Nanobody replacements against ribosomal protein uS17

Target, small ribosomal subunit protein uS17 from the PVC group: MAQATETTTGRGPLVGTMTGVVTSDKRDKTRTVEVNYSVKHEKYGKYLRRSTRYQVHDEKNEAKLGDTVQIARCRPLSKTKTFRLVKVVETKTL

Starting binder, a nanobody (VHH): QVQLVESGGGLVQAEGSLRLSCLVSGDISYALFAGWYRQAPGKQREFVARILFSGTTDYADSVRGRFTISKDNSKKTLYLQMGSLQPEDTAVYYCRLRDYGSYWGQGTQVTVSS

This is the structural model for those sequences.
């Protein structure tokens, strides 16, 4: 998948960012991030809350276990990493 | 609008136990996390415990093994079971719900006497 042409730092937030919580920081430059979202149940028409965990690229190892972060989809950096860290919104201790 | 009301604080002897409750006037199951923080006199507010939407919990090192966070979605209530309390645990305890924004309760005092 080709990377979007707008990947540079110093511009406004990328469209399609998501917010989640880091659930693992064990791997170098890789974080697991839990994201919550709503889906509309096809049969009942009600919204259901789901969670998904993404493998997120963190080049500078900025995000730590428990931090609240923003992430965005990027071109695949490996077989399982299709998201990158945008910023740390809040550290766990705060 | 979400409102949080803590209860269950009080005076307890060292090694005692307390259970804090936090009643939420919204749907706690949609939050990124809910949690407990505390502030001792003259100190910054510090993280105590949290529970993610998925049910995953985490604790500050100083309380790990002594405190347990839990939630009851049907009662819209967040709990903190505090055991083996020490004078250093004396603080105002605040519940917090983190979704798009952040909501805080007004706090409940916990005092642990030696």
């Amino acid at each position: 998948m080709a990377q979007a042409t707008e990947t540079t730092t110093g511009r406004g937030p990328l469209v399609g960012t998501m917010t989640g919580v880091v659930t693992s920081d064990k791997r170098d430059k890789t974080r697991t991030v839990e994201v919550n979202y709503s889906v509309k149940h096809e049969k009942y028409g009600k919204y259901l809350r789901r969670s998904t965990r993404y493998q997120v690229h963190d080049e500078k190892n900025e995000a730590k276990l428990g931090d609240t972060v923003q992430i965005a989809r990027c071109r695949p950096l490996s077989k399982t990493k299709t998201f990158r860290l945008v910023k740390v919104v809040e550290t766990k201790t705060l | 609008q979400v409102q949080l009301v803590e209860s269950g604080g009080g005076l307890v002897q060292a090694e005692g136990s307390l259970r804090l409750s936090c009643l939420v006037s919204g749907d706690i199951s949609y939050a990124l996390f809910a949690g407990w923080y505390r502030q001792a006199p003259g100190k910054q507010r510090e993280f105590v415990a949290r529970i993610l939407f998925s049910g995953t919990t985490d604790y500050a090192d100083s309380v790990r093994g002594r405190f347990t966070i839990s939630k009851d979605n049907s009662k819209k209530t967040l709990y903190l079971q505090m055991g083996s309390l020490q004078p250093e645990d004396t603080a105002v305890y605040y519940c917090r719900l983190r979704d798009y924004g952040s909501y805080w309760g007004q706090g409940t005092q916990v005092t642990v006497s030696s």

The site lies mostly on the target's strands, with some loop residues. In the binder's CDR1, Y30 rests against target R49, the A31 backbone hydrogen-bonds to target N36, and F33 lies on target V21. CDR2 reaches target V21, E34, N36, R49 to S51, R53, G66 and K92. In CDR3, R96 and R98 form salt bridges with target E90, while framework residues Y37 and F47 meet target L94 and K92. Numbering is sequential along each chain, with no antibody scheme.

All structures and outcomes here come from computation, and none from experiment. Each candidate makes replacements in the working design, the best binder so far, and is compared with it.

1. Is binding predicted to be better or worse with Y59->A? Prediction: Neither; it looks about equal. Binder Y59, in CDR2, only grazes target K92, and alanine does the same, so the ring seems to add little. The starting binder remains the working design.

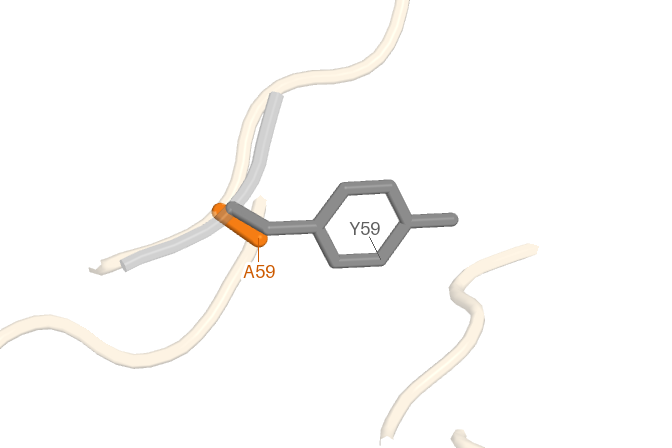
Y59->A, with no target residue near enough to draw; close-ups show old side chains in gray, new ones in orange and target residues in blue. These views use one predicted model apiece and draw its polar contacts as dashes; the discussion ignores those that don't recur across predictions.

2. Does L32->D strengthen the binder's modelled hold on the target? Prediction: No, binding gets weaker. Binder L32, in CDR1, brushes target T19, G20, V21, N36 and T68, whereas the aspartate version has no reliable placement. A charge is probably costly beside this uncharged patch, where leucine can shed water easily. L32 stays.

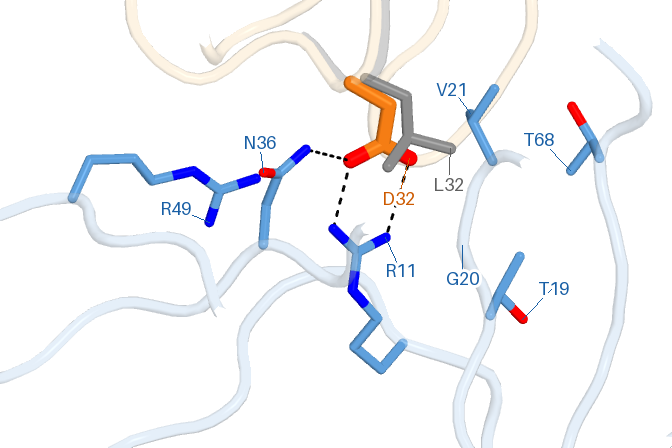
L32->D with target T19, G20, V21, N36 and T68.

3. What do Y30->F, F33->I and R98->T do to computed binding? Prediction: They weaken it greatly. Binder Y30 and F33 originally lie against target R49 and V21, and binder R98 pairs with target E90. The candidate cannot be docked with confidence and is dropped. Threonine cannot form that salt bridge, but the loss cannot be assigned to one replacement.

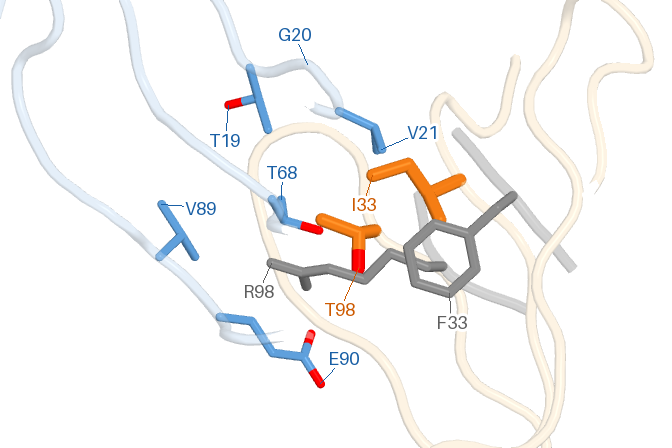
F33->I and R98->T with target T19, V21, T68, V89 and E90.

4. Are A31->G, L52->Y and D58->E likely to make the binder stickier? Prediction: No, likely far less sticky. The working design bonds its A31 backbone to target N36, rests L52 on target V21 and pairs D58 with target K92. No trustworthy complex emerges for the candidate, which is set aside. Glycine's flexibility, tyrosine's bulk or glutamate's extra length could each disturb the fit.

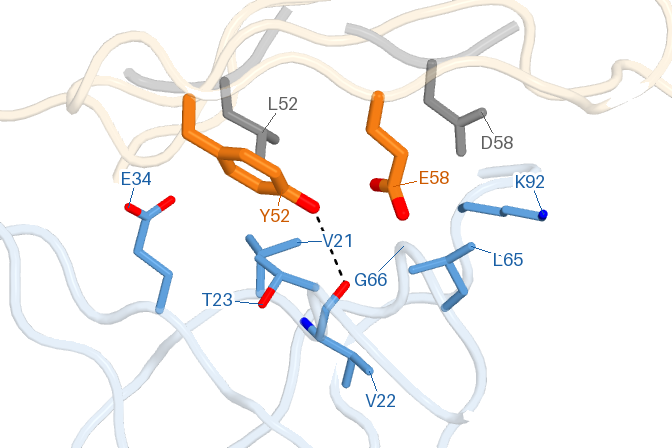
L52->Y and D58->E with target V21, T23, E34, G66 and K92.

5. In your view, would Y30->E, L52->Y and T56->E help the binder stick in the model? Prediction: No, they make binding much worse. Binder Y30 and L52 lean on target R49 and V21, and binder T56 hydrogen-bonds to target R53. Glutamates might seem good partners for those arginines, yet the candidate's position is uncertain and no new pairing can be claimed. It is not kept.

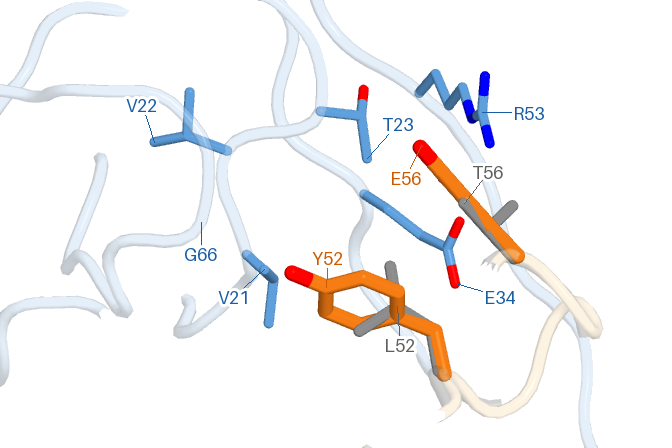
L52->Y and T56->E, laid onto the working design's pose, with target V21, T23, E34 and R53.

6. Explain what T56->L does to predicted binding. Prediction: It enhances binding. This CDR2 position trades its hydrogen bond with target R53 for packing against target T23, and the backbone of binder Y30 gains a hydrogen bond to target N36. Leucine plausibly covers threonine's methyl group, which may be worth more than a polar bond competing with water. This becomes the working design.

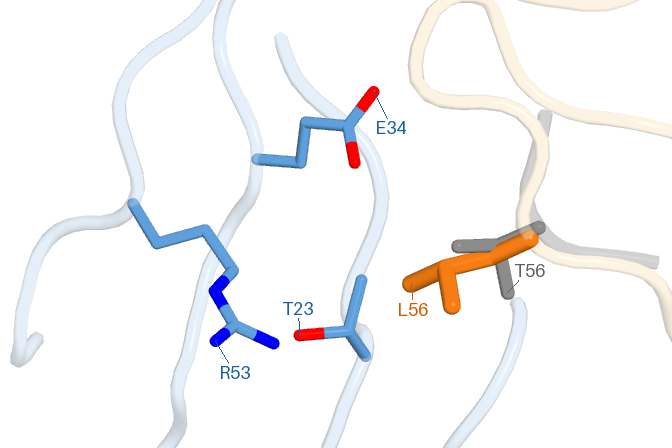
T56->L with target T23, E34 and R53.

7. Do Y30->S, F33->L and Y100->N leave modelled binding better or worse? Prediction: Far worse. Binder Y30 lies along target R49 and bonds through its backbone to target N36 and R49. Binder F33 covers target V21, while Y100, in CDR3, has no lasting contact. The candidate finds no convincing pose and is dropped. Losing the ring at position 30 may matter, but that change is not isolated.

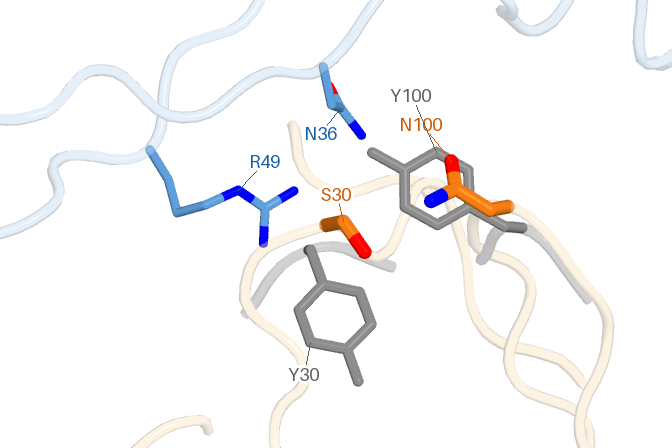
Y30->S and Y100->N with target N36 and R49.

8. Does R50->Q strengthen the predicted hold? Prediction: No, binding gets much weaker. Binder R50, in CDR2, presses against target G66 and hydrogen-bonds to its backbone. With the shorter, neutral glutamine, the binder cannot be placed reliably. Arginine's reach appears important in this particular setting, and the working design is unchanged.

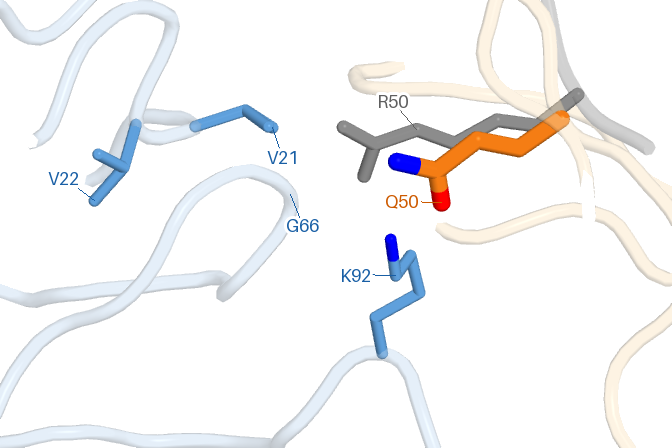
R50->Q with target V21, V22, G66 and K92.

9. What do Y30->S, R50->Q and R98->F do to computed binding? Prediction: They weaken it sharply. The original residues hold target N36 and R49, G66, and E90, respectively, and the candidate yields no dependable complex. R50->Q alone gives a similar result, so little is learned about the other two. None is carried forward.

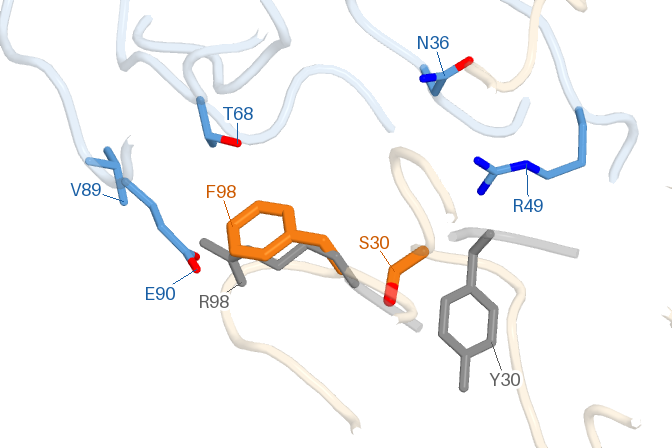
R98->F and Y30->S with target N36, R49, T68, V89 and E90.

10. Are Y30->R, A31->L and L32->F likely to make the binder stickier? Prediction: No, likely less sticky. Binder R30 only skims target N36 and R49, losing tyrosine's packing and backbone bonds. Binder L31 keeps the backbone bond to N36 and adds one to R49, and F32 extends leucine's packing from target T19 to T68. An arginine facing another arginine may outweigh these gains. The working design stands.

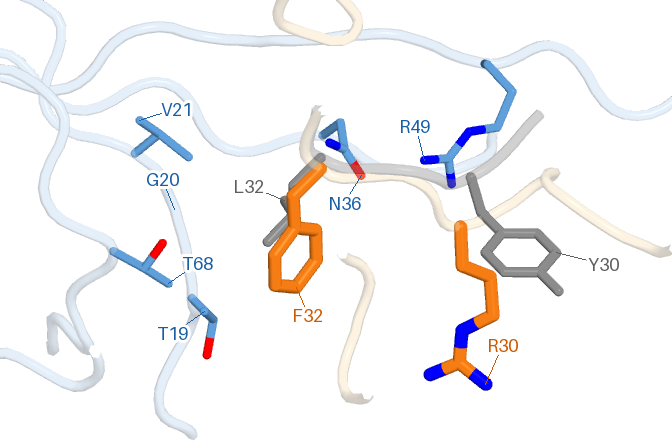
L32->F and Y30->R with target T19, V21, N36, R49 and T68.

11. Would you expect A31->N, L52->D and S54->L to help the binder stick? Prediction: No, they make binding much worse. Binder A31 bonds to target N36, L52 lies across target V21 and E34, and S54 bonds to E34 through both backbone and side chain. The candidate's pose is unresolved, and it is discarded. Aspartate could repel E34, and leucine lacks serine's hydroxyl.

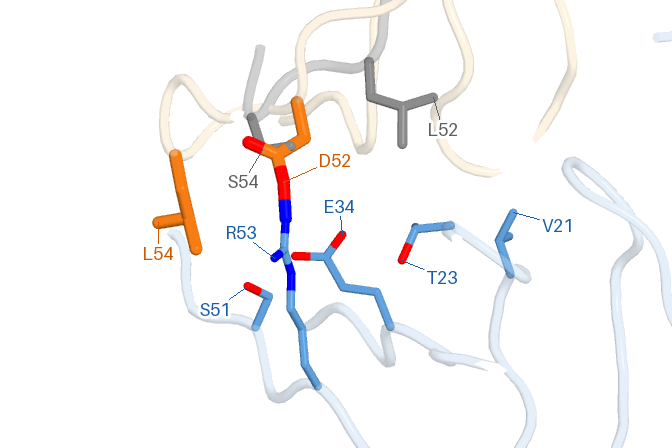
S54->L and L52->D with target V21, T23, E34, S51 and R53.

12. Explain what Y30->A, L32->F and D58->K do to predicted binding. Prediction: They impair it severely. Binder Y30 holds target N36 and R49, L32 sits on target T19, and D58 pairs with target K92. No credible arrangement is found for the candidate. Alanine removes a ring, and lysine would turn a salt bridge into like charges; either could contribute. The working design stays.

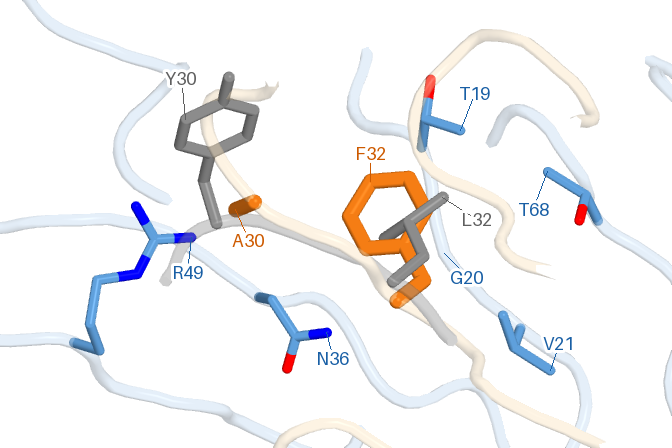
L32->F and Y30->A with target T19, V21, N36, R49 and T68.

13. Does F33->W leave modelled binding better or worse? Prediction: Far worse. Tryptophan gives up phenylalanine's packing on target V21 and hydrogen-bonds to target T68. In CDR2, binder L52 loses its packing on target E34, and binder F53 loses target R50. The larger ring probably unsettles neighboring contacts by more than its bond repays. It is not kept.

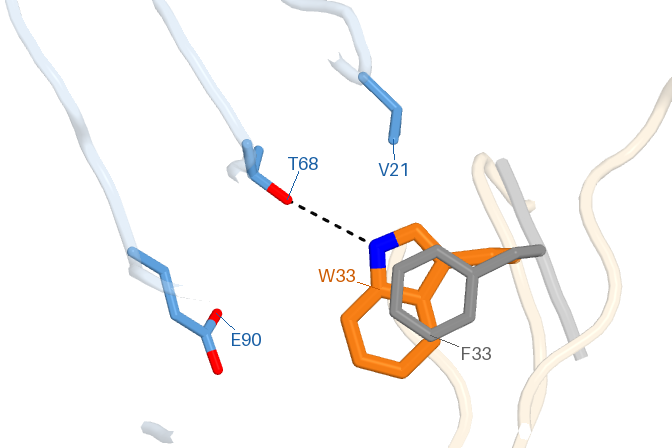
F33->W with target V21, T68 and E90.

14. Do R50->Q, R96->K and Y100->N strengthen the predicted hold? Prediction: Yes, they strengthen binding. Binder Q50 loses arginine's bond to target G66 and only brushes target V21, G66 and K92. Binder K96 preserves the salt bridge with target E90, and position 100 still has no persistent contact. The pose shifts: binder L32 settles on target V21, binder Y37 bonds to the backbone of target K92, and framework R45 meets target L94. Since R50->Q fares badly alone, its companions presumably enable this new seating. All three enter the working design.

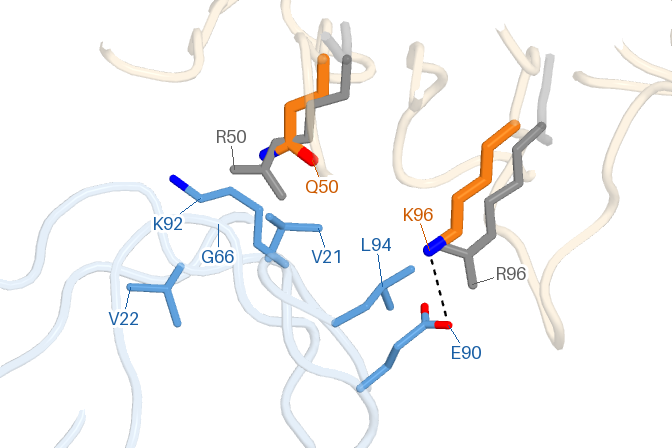
R50->Q and R96->K with target V21, G66, E90, K92 and L94.

15. What do F33->L, A34->M and R98->F do to computed binding? Prediction: They strengthen it. Binder F98 exchanges the salt bridge to target E90 for packing across target T19, T68, V89 and E90. Binder L33 still covers target V21, and position 34 remains without steady contact. Binder L32 gains target T19 and G20, and Q50 bonds to the backbone of target G66, although binder A31 and S54 lose bonds to target N36 and R53. The ring plausibly suits these methyl-bearing residues while binder K96 still pairs with E90, but no replacement is isolated. This becomes the working design.

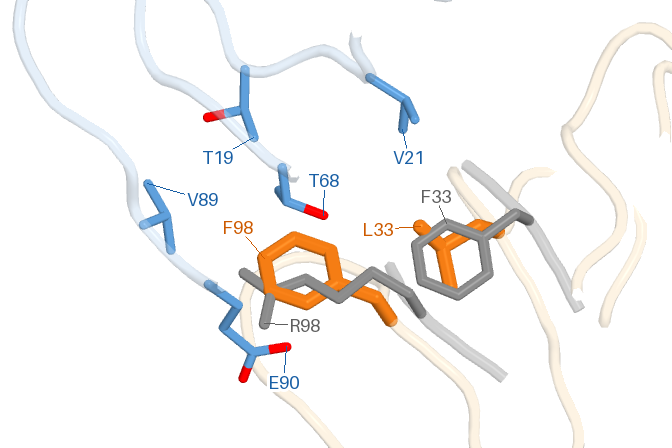
R98->F and F33->L with target T19, V21, T68, V89 and E90.

16. Are A31->G, L52->V and F98->L likely to make the binder stickier? Prediction: No, likely far less sticky. Binder L98 keeps only target T68 from the ring's patch, and V52 keeps target V21 but loses E34. Binder G31 turns a glancing contact with target N36 into a backbone bond. Binder Y30 slides from target R49 to target N36 and Y37, L32 trades target G20 for N36, and Q50 loses its bond to target G66. The smaller side chains may leave the surface underfilled. The candidate is dropped.

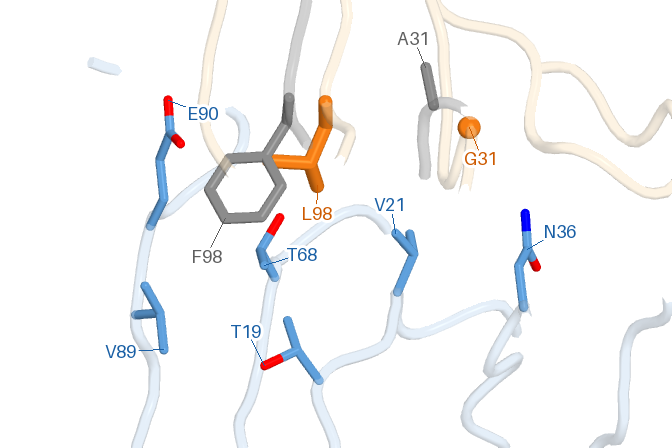
F98->L and A31->G with target T19, V21, N36, T68, V89 and E90.

17. In your view, would L52->Q, F98->W and S102->H help the binder stick in the model? Prediction: No, they make binding much worse. Binder L52 covers target V21 and E34, F98 spans target T19, T68, V89 and E90, and S102 hydrogen-bonds to E90. The candidate has no reliable placement and is not kept. Added polarity at position 52 or crowding in CDR3 could be responsible.

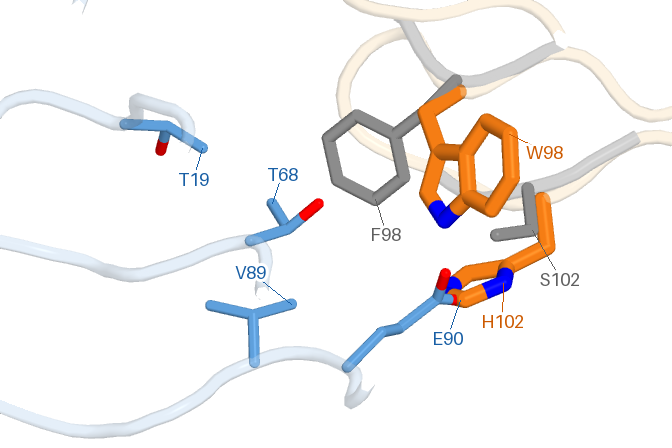
F98->W and S102->H, laid onto the working design's pose, with target T19, T68, V89 and E90.

The best design is candidate 15, which carries F33->L, A34->M, R50->Q, T56->L, R96->K, R98->F and Y100->N. It is predicted to bind far better than the starting binder, with a confidently modelled interface.

Final sequence: QVQLVESGGGLVQAEGSLRLSCLVSGDISYALLMGWYRQAPGKQREFVAQILFSGLTDYADSVRGRFTISKDNSKKTLYLQMGSLQPEDTAVYYCKLFDNGSYWGQGTQVTVSS

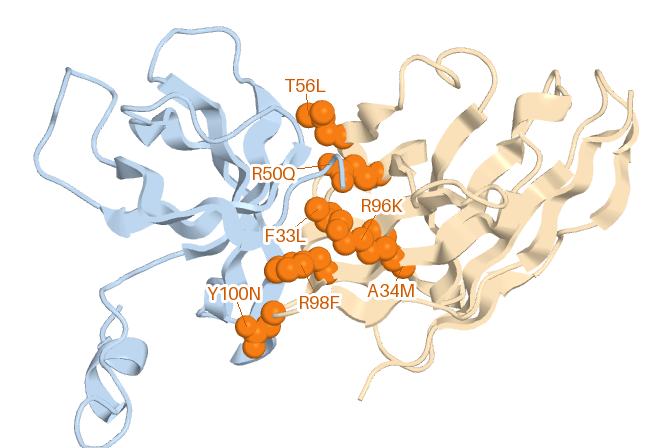
The whole final complex, with the target pale blue, the binder pale orange and side chains that differ from the start as orange spheres.

The predictions favor nonpolar cover for the target's strands: binder L32 on T19, G20 and V21, binder L33 and L52 on V21, and binder F98 across T19, T68, V89 and E90. Aromatic rings at binder 30 and 53 lie against target R49. Every candidate replacing Y30 or L52 fares worse, though always with other changes present. Leucine at binder 56 helps on its own, but its T23 contact is not prominent in the final model.

Around this packing, the models favor matched polar partners: binder S54 for target E34, a positive charge at 96 and a small hydroxyl at 102 for target E90, and an acid at 58 for target K92. Binder Q50 bonds to the backbone of target G66, and framework Y37, R45 and F47 cover target K92 and L94.

The predictions argue against aspartate at binder 32, tryptophan at 33 and glutamine at 50 without accompanying changes. Less certainly, they disfavor shrinking or enlarging F98 and placing like charges opposite target E34, R49 or K92. Context matters throughout, since F33->L, R50->Q, R98->F and Y100->N all appear in poorly predicted candidates as well as in the best design.